# Reading a minibinder's interface, one substitution at a time

The target is a CDC48 N-terminal subdomain domain-containing protein from Enterobacterales.

Target sequence: MSFVSQLSKSRSSASRTGGASIIVTQSYKPSTDSQELSIRVTSTLLKRAGIEIGDTVDVLHDPDLDVWMIKKIDGGLKITGKANAPTGLIRYTLKEGHARFTDDKSILPIRKTANEDLLEVDNDWIVFKVK

Starting minibinder: GETLPERLRRVAAHLMKRAVEFVARAFADDVGKISPEELARAASKLMRYPLRVIAARLEEIVEEDERQ

All structures and outcomes here are computed predictions, and none has been confirmed by experiment.

## Helix 1 and the target's Asp62 to Lys71 stretch

The first design makes L15K in the binder, where Leu15 rests against the target's loop residue Leu65. Introduce it and predicted binding barely shifts, so the starting design remains the running best. Lys15 still touches Leu65 and forms a salt bridge to target Asp64, but binder Arg18 loses its own, suggesting an even trade.

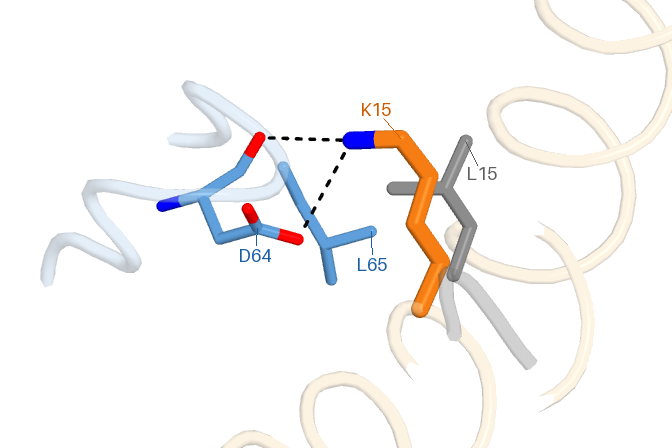
L15K beside target Asp64 and Leu65, with the old side chain gray, the new one orange and target residues blue. These views use one predicted model apiece and draw its polar contacts as dashes; some don't hold up in repeat predictions, and the text doesn't count them.

A26V enlarges an alanine that sits against target Met69. It yields a binder predicted to grip less firmly than the running best. No reliable bound arrangement emerges, so crowding by the branched valine is only a plausible explanation.

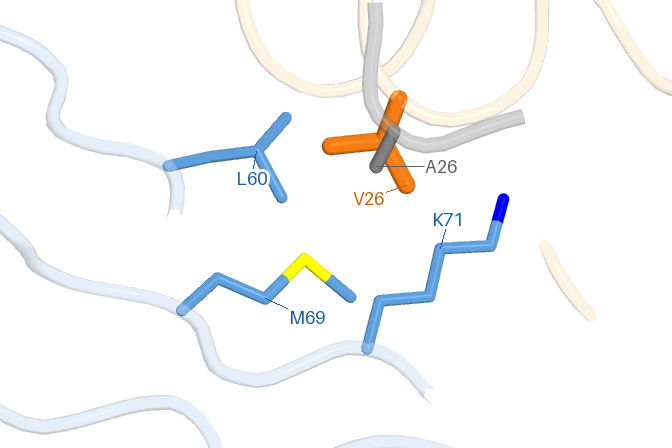
A26V near target Leu60, Met69 and Lys71.

F22W replaces a ring that lies against target Asp62, Val67 and Met69. The substitution is expected to lower affinity and is dropped. The complex is too uncertain to read contacts from, though tryptophan may be too bulky here.

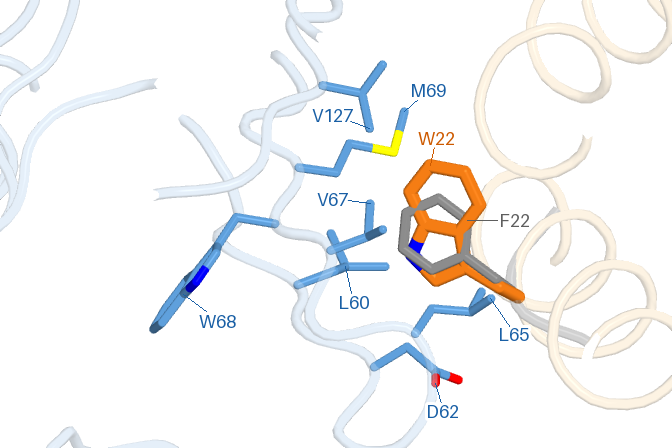
F22W laid onto the earlier design's pose, near target Asp62, Val67 and Met69.

F27D puts an acid where Phe27 leans on target Lys71. The computed consequence is a loss of binding, so Phe27 stays. The variant cannot be placed with confidence; perhaps nonpolar contact is worth more here than an opposite charge near the lysine.

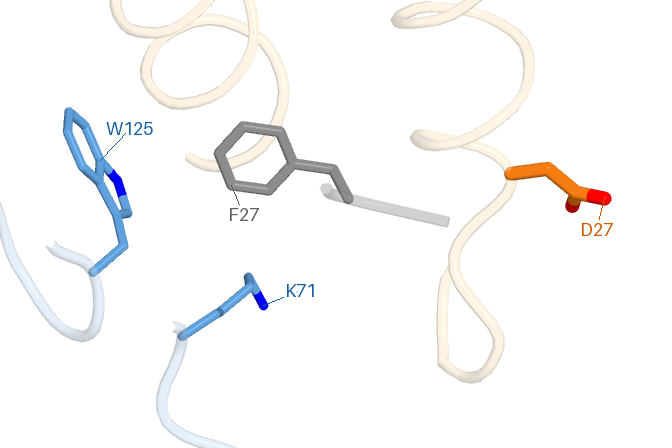
F27D laid onto the earlier design's pose, near target Lys71 and Trp125.

## Helix 2 and the patch around target Val67

Y49F removes a hydroxyl. Binder Tyr49 nestles among target Val67, Leu118, Leu119, Glu120, Val127, Phe128 and Lys129, and hydrogen-bonds to the backbone of Leu118 and Lys129. The substitution greatly strengthens the modelled interaction, and this design becomes the running best.

Phe49 gives up the hydrogen bonds and the Lys129 contact but keeps the other neighbours, while binder Phe22 now reaches target Leu60 and His61. A hydroxyl must shed water to enter a largely nonpolar site, and its hydrogen bonds here may not have repaid that cost.

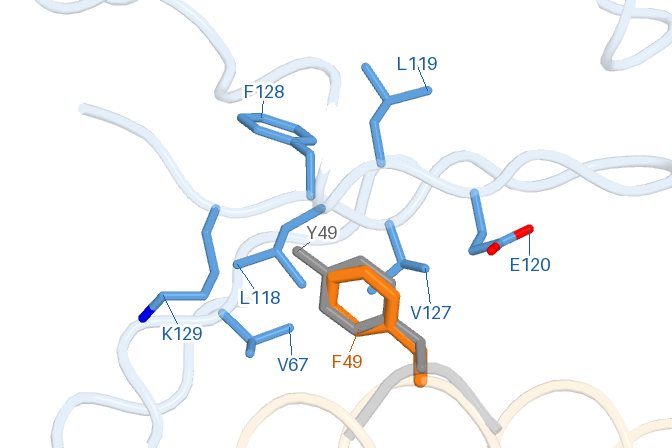
Y49F among target Val67, Leu118 to Glu120, and Val127 to Lys129.

With Phe49 in place, P50L replaces a proline that only grazes target Leu65. What you get is an improvement in predicted binding, and Leu50 joins the running best. It contacts target Val67, probably extending the nonpolar patch, and leucine also suits a helix better than proline does. Elsewhere, binder Phe27 reaches target Trp125, binder Arg41 and Glu38 approach target Asp122, and binder Arg52 loses its salt bridge to target Glu120.

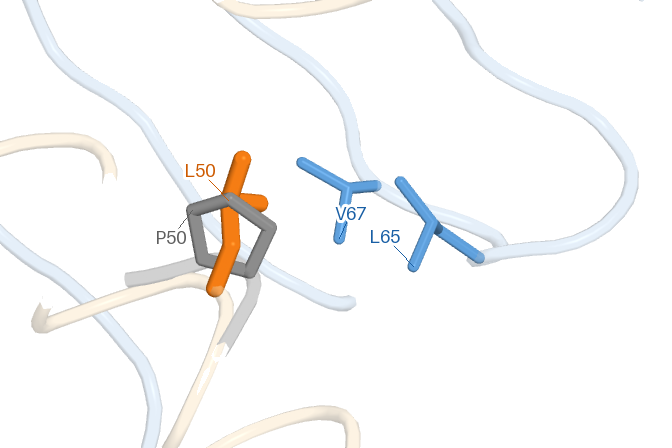
P50L beside target Leu65 and Val67.

## Around target Trp125 and Asp122

F27M changes the ring that now touches target Lys71 and Trp125. The resulting binder is predicted to hold about as firmly as the running best, which keeps Phe27. Met27 retains only the Trp125 contact. Taken with F27D, this suggests that the position needs nonpolar character more than an aromatic ring.

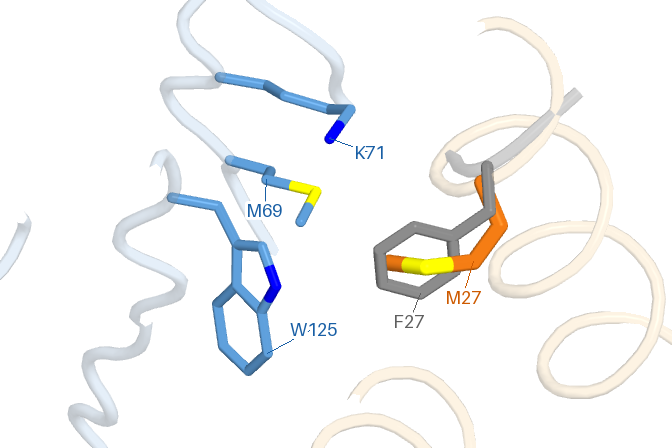
F27M near target Met69, Lys71 and Trp125.

K45R alters a lysine that lies along target Glu120, Asp122 and Trp125, forms salt bridges to both acids and hydrogen-bonds to the backbone of target Val121. Affinity is expected to stay intact, and Lys45 remains. Arginine preserves everything but the Asp122 salt bridge, which may explain the tie.

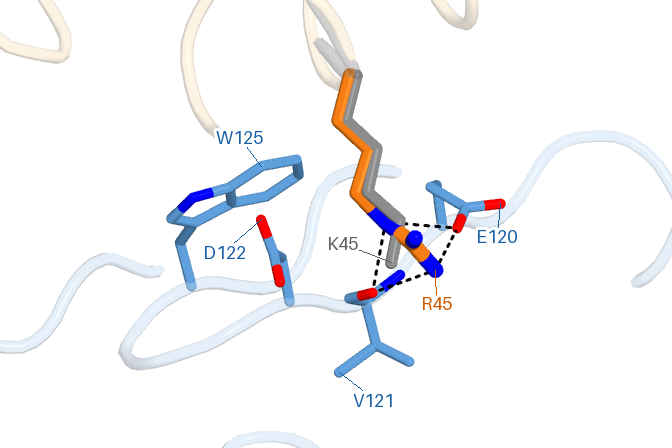
K45R beside target Glu120, Val121, Asp122 and Trp125.

R41A trims away an arginine that pairs with target Asp122. It makes no real difference to modelled binding and is not kept. Ala41 has no lasting target contact, but binder Glu38 also no longer sits close to Asp122, so a lost attraction may be offset by a relieved repulsion.

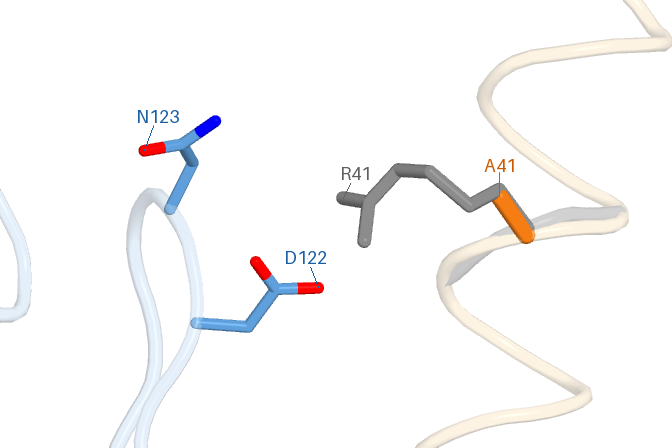
R41A near target Asp122 and Asn123.

K45Y removes the charge that links Lys45 to target Glu120 and Asp122. It leaves the predicted interaction essentially alone, and the running best stands. Tyr45 keeps the same neighbours and the bond to the target's Val121 backbone, and it hydrogen-bonds to Glu120. Binder Arg52 regains its Glu120 salt bridge and binder Glu38 is no longer near Asp122, which may compensate for the missing charge.

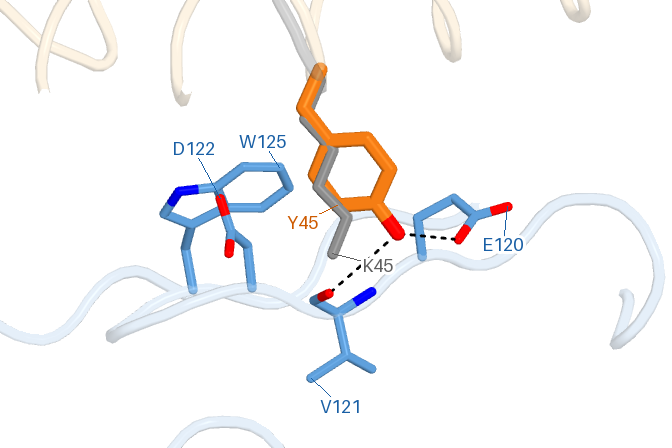
K45Y beside target Glu120, Val121, Asp122 and Trp125.

## The rim and the surface beyond it

R25A shortens an arginine that touches target Leu60 and hydrogen-bonds to the backbone of target His61. Make this change and computed binding holds level, so it is not adopted. Ala25 merely brushes Leu60, implying that the arginine's contacts contribute little.

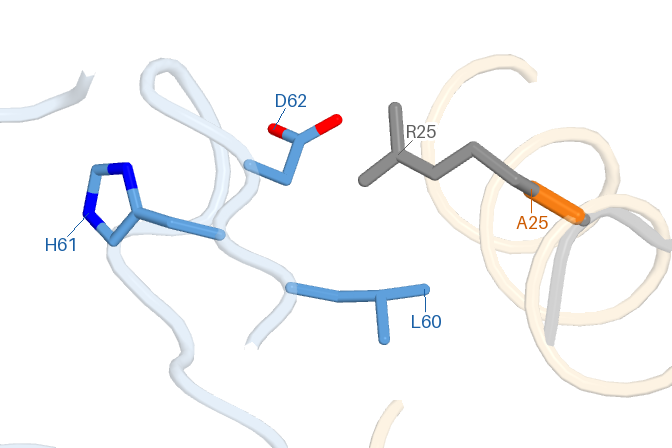
R25A near target Leu60, His61 and Asp62.

E66R reverses a charge near the binder's C-terminus, where Glu66 has no persistent target contact. The predicted grip matches that of the running best, which is unchanged. Arg66 finds no partner either, probably because it is too far away.

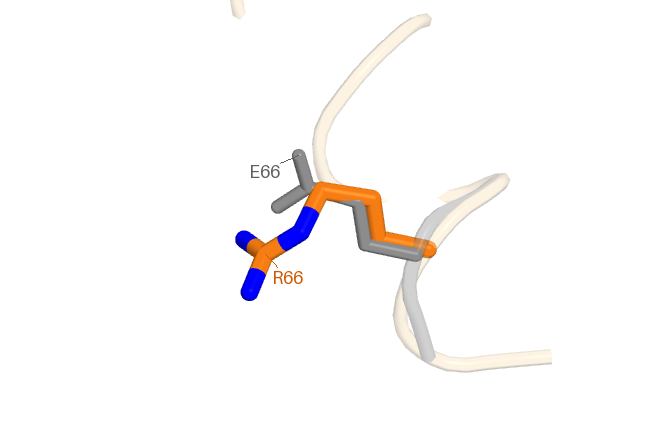
E66R, with no target residue close enough to draw.

R41T puts a small polar residue in place of the arginine paired with target Asp122. Expected affinity is about the same, and Arg41 stays. As with alanine, both the salt bridge and binder Glu38's closeness to Asp122 disappear, again suggesting effects that cancel.

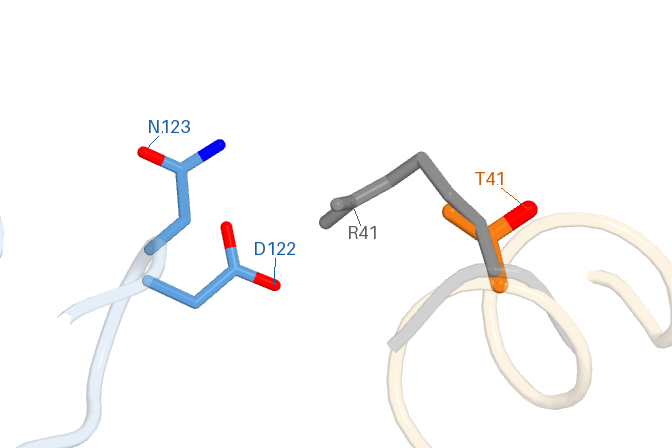
R41T near target Asp122 and Asn123.

A55V adds bulk at Ala55, a helix 2 residue that does not consistently meet the target. The modelled consequence is neither gain nor loss, and it is set aside. Val55 also stays clear of the target, which probably explains why valine is tolerated here but not at binder position 26.

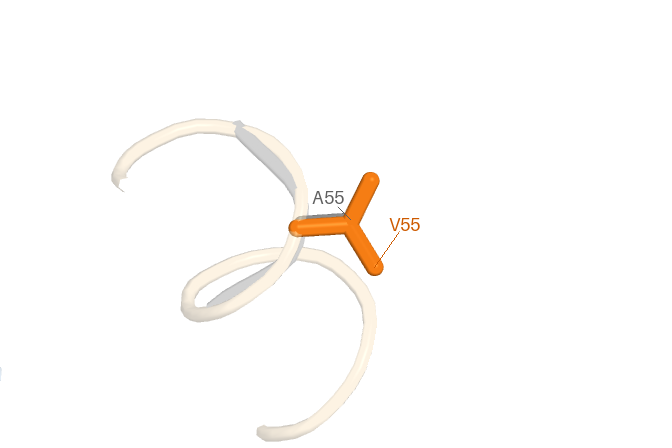
A55V, with no target residue close enough to draw.

## Helix 1 along the target's strands and Asp64 loop

H14Y replaces a histidine that touches and hydrogen-bonds to target Asp64. The predicted interaction is much as before, so His14 remains. Tyr14 makes the same kinds of contact, suggesting that either polar ring can serve.

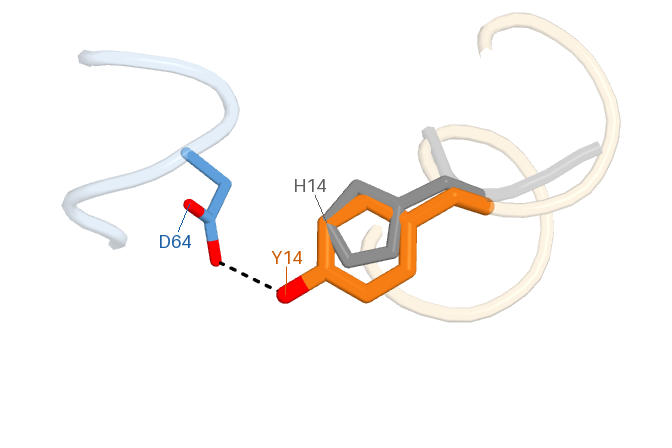
H14Y beside target Asp64.

R25K keeps the positive charge where Arg25 meets target Leu60 and the His61 backbone. Introducing it brings no appreciable shift in predicted binding, and it is not carried forward. Lys25 touches Leu60 without the hydrogen bond, another sign that this bond is dispensable.

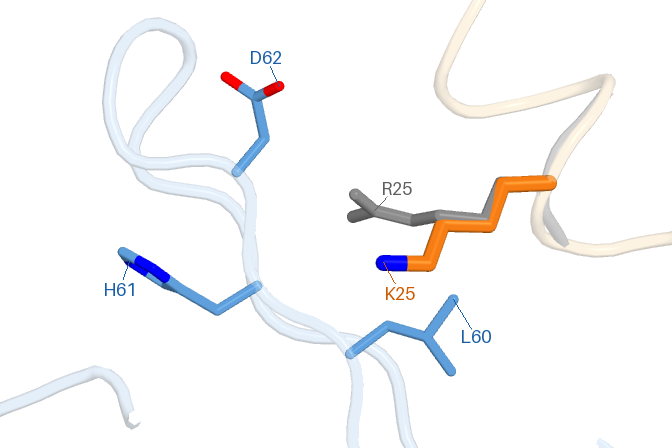
R25K near target Leu60, His61 and Asp62.

A26D places a carboxylate where Ala26 meets target Met69. This binder is predicted to grip far less firmly than the running best and is discarded. Asp26 still touches Met69 and gains a backbone hydrogen bond with target Lys71. However, binder Arg18, Phe22 and Phe27 lose their packing against target Asp62, Leu60 and Lys71, respectively. Together with A26V, this points to a tight nonpolar spot where extra bulk is costly and a charge costlier still.

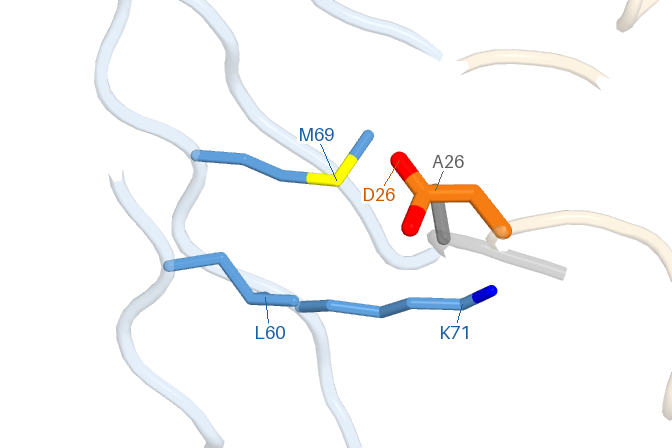
A26D near target Leu60, Met69 and Lys71.

R18K swaps an arginine that rests on target Asp62 and Leu65 and forms salt bridges to target Asp62 and Asp64. It is expected to leave affinity intact, and Arg18 is retained. Lys18 lies against Asp64 and Leu65 and pairs only with Asp64, which appears to be enough.

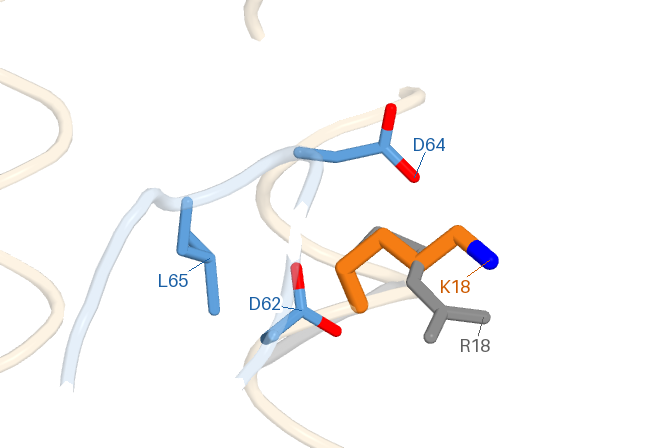
R18K beside target Asp62, Asp64 and Leu65.

## The interface as a whole

The best design overall carries Y49F+P50L. It has a confidently modelled interface and is predicted to bind far better than the starting design.

Final sequence: GETLPERLRRVAAHLMKRAVEFVARAFADDVGKISPEELARAASKLMRFLLRVIAARLEEIVEEDERQ

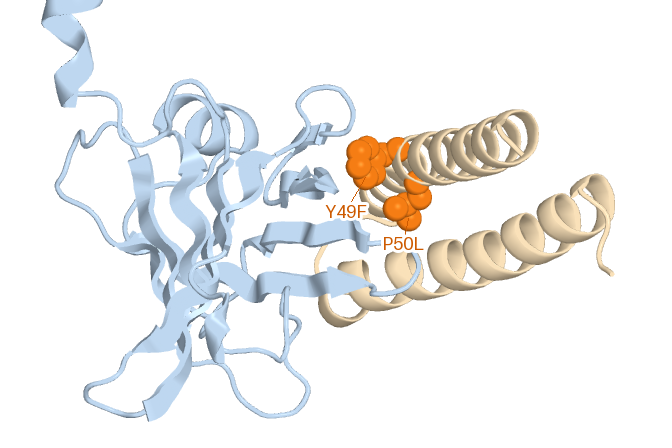
The final complex, with the target pale blue, the binder pale orange and the Y49F+P50L side chains as orange spheres.

The predictions favor a nonpolar binder surface over the target's strand residues Val67, Met69, Trp125 and Val127. On helix 2, that means phenylalanine over tyrosine at position 49 and leucine over proline at 50. On helix 1, it means phenylalanine at 22, a small alanine at 26, and a nonpolar residue such as phenylalanine or methionine at 27. Binder Leu46 and Val53 also touch this surface, though neither was varied.

The binder's surrounding polar positions are more forgiving when changed singly. Position 14 accepts histidine or tyrosine, 18 accepts arginine or lysine, and 45 accepts lysine, arginine or tyrosine. Positions 25 and 41 can each shrink to alanine, and the substitutions at 55 and 66, away from the target, offer no predicted gain.

What the predictions disfavor is extra bulk at binder positions 22 and 26, aspartate at 26 or 27, and a hydroxyl on the ring at 49, even when that hydroxyl finds hydrogen-bond partners.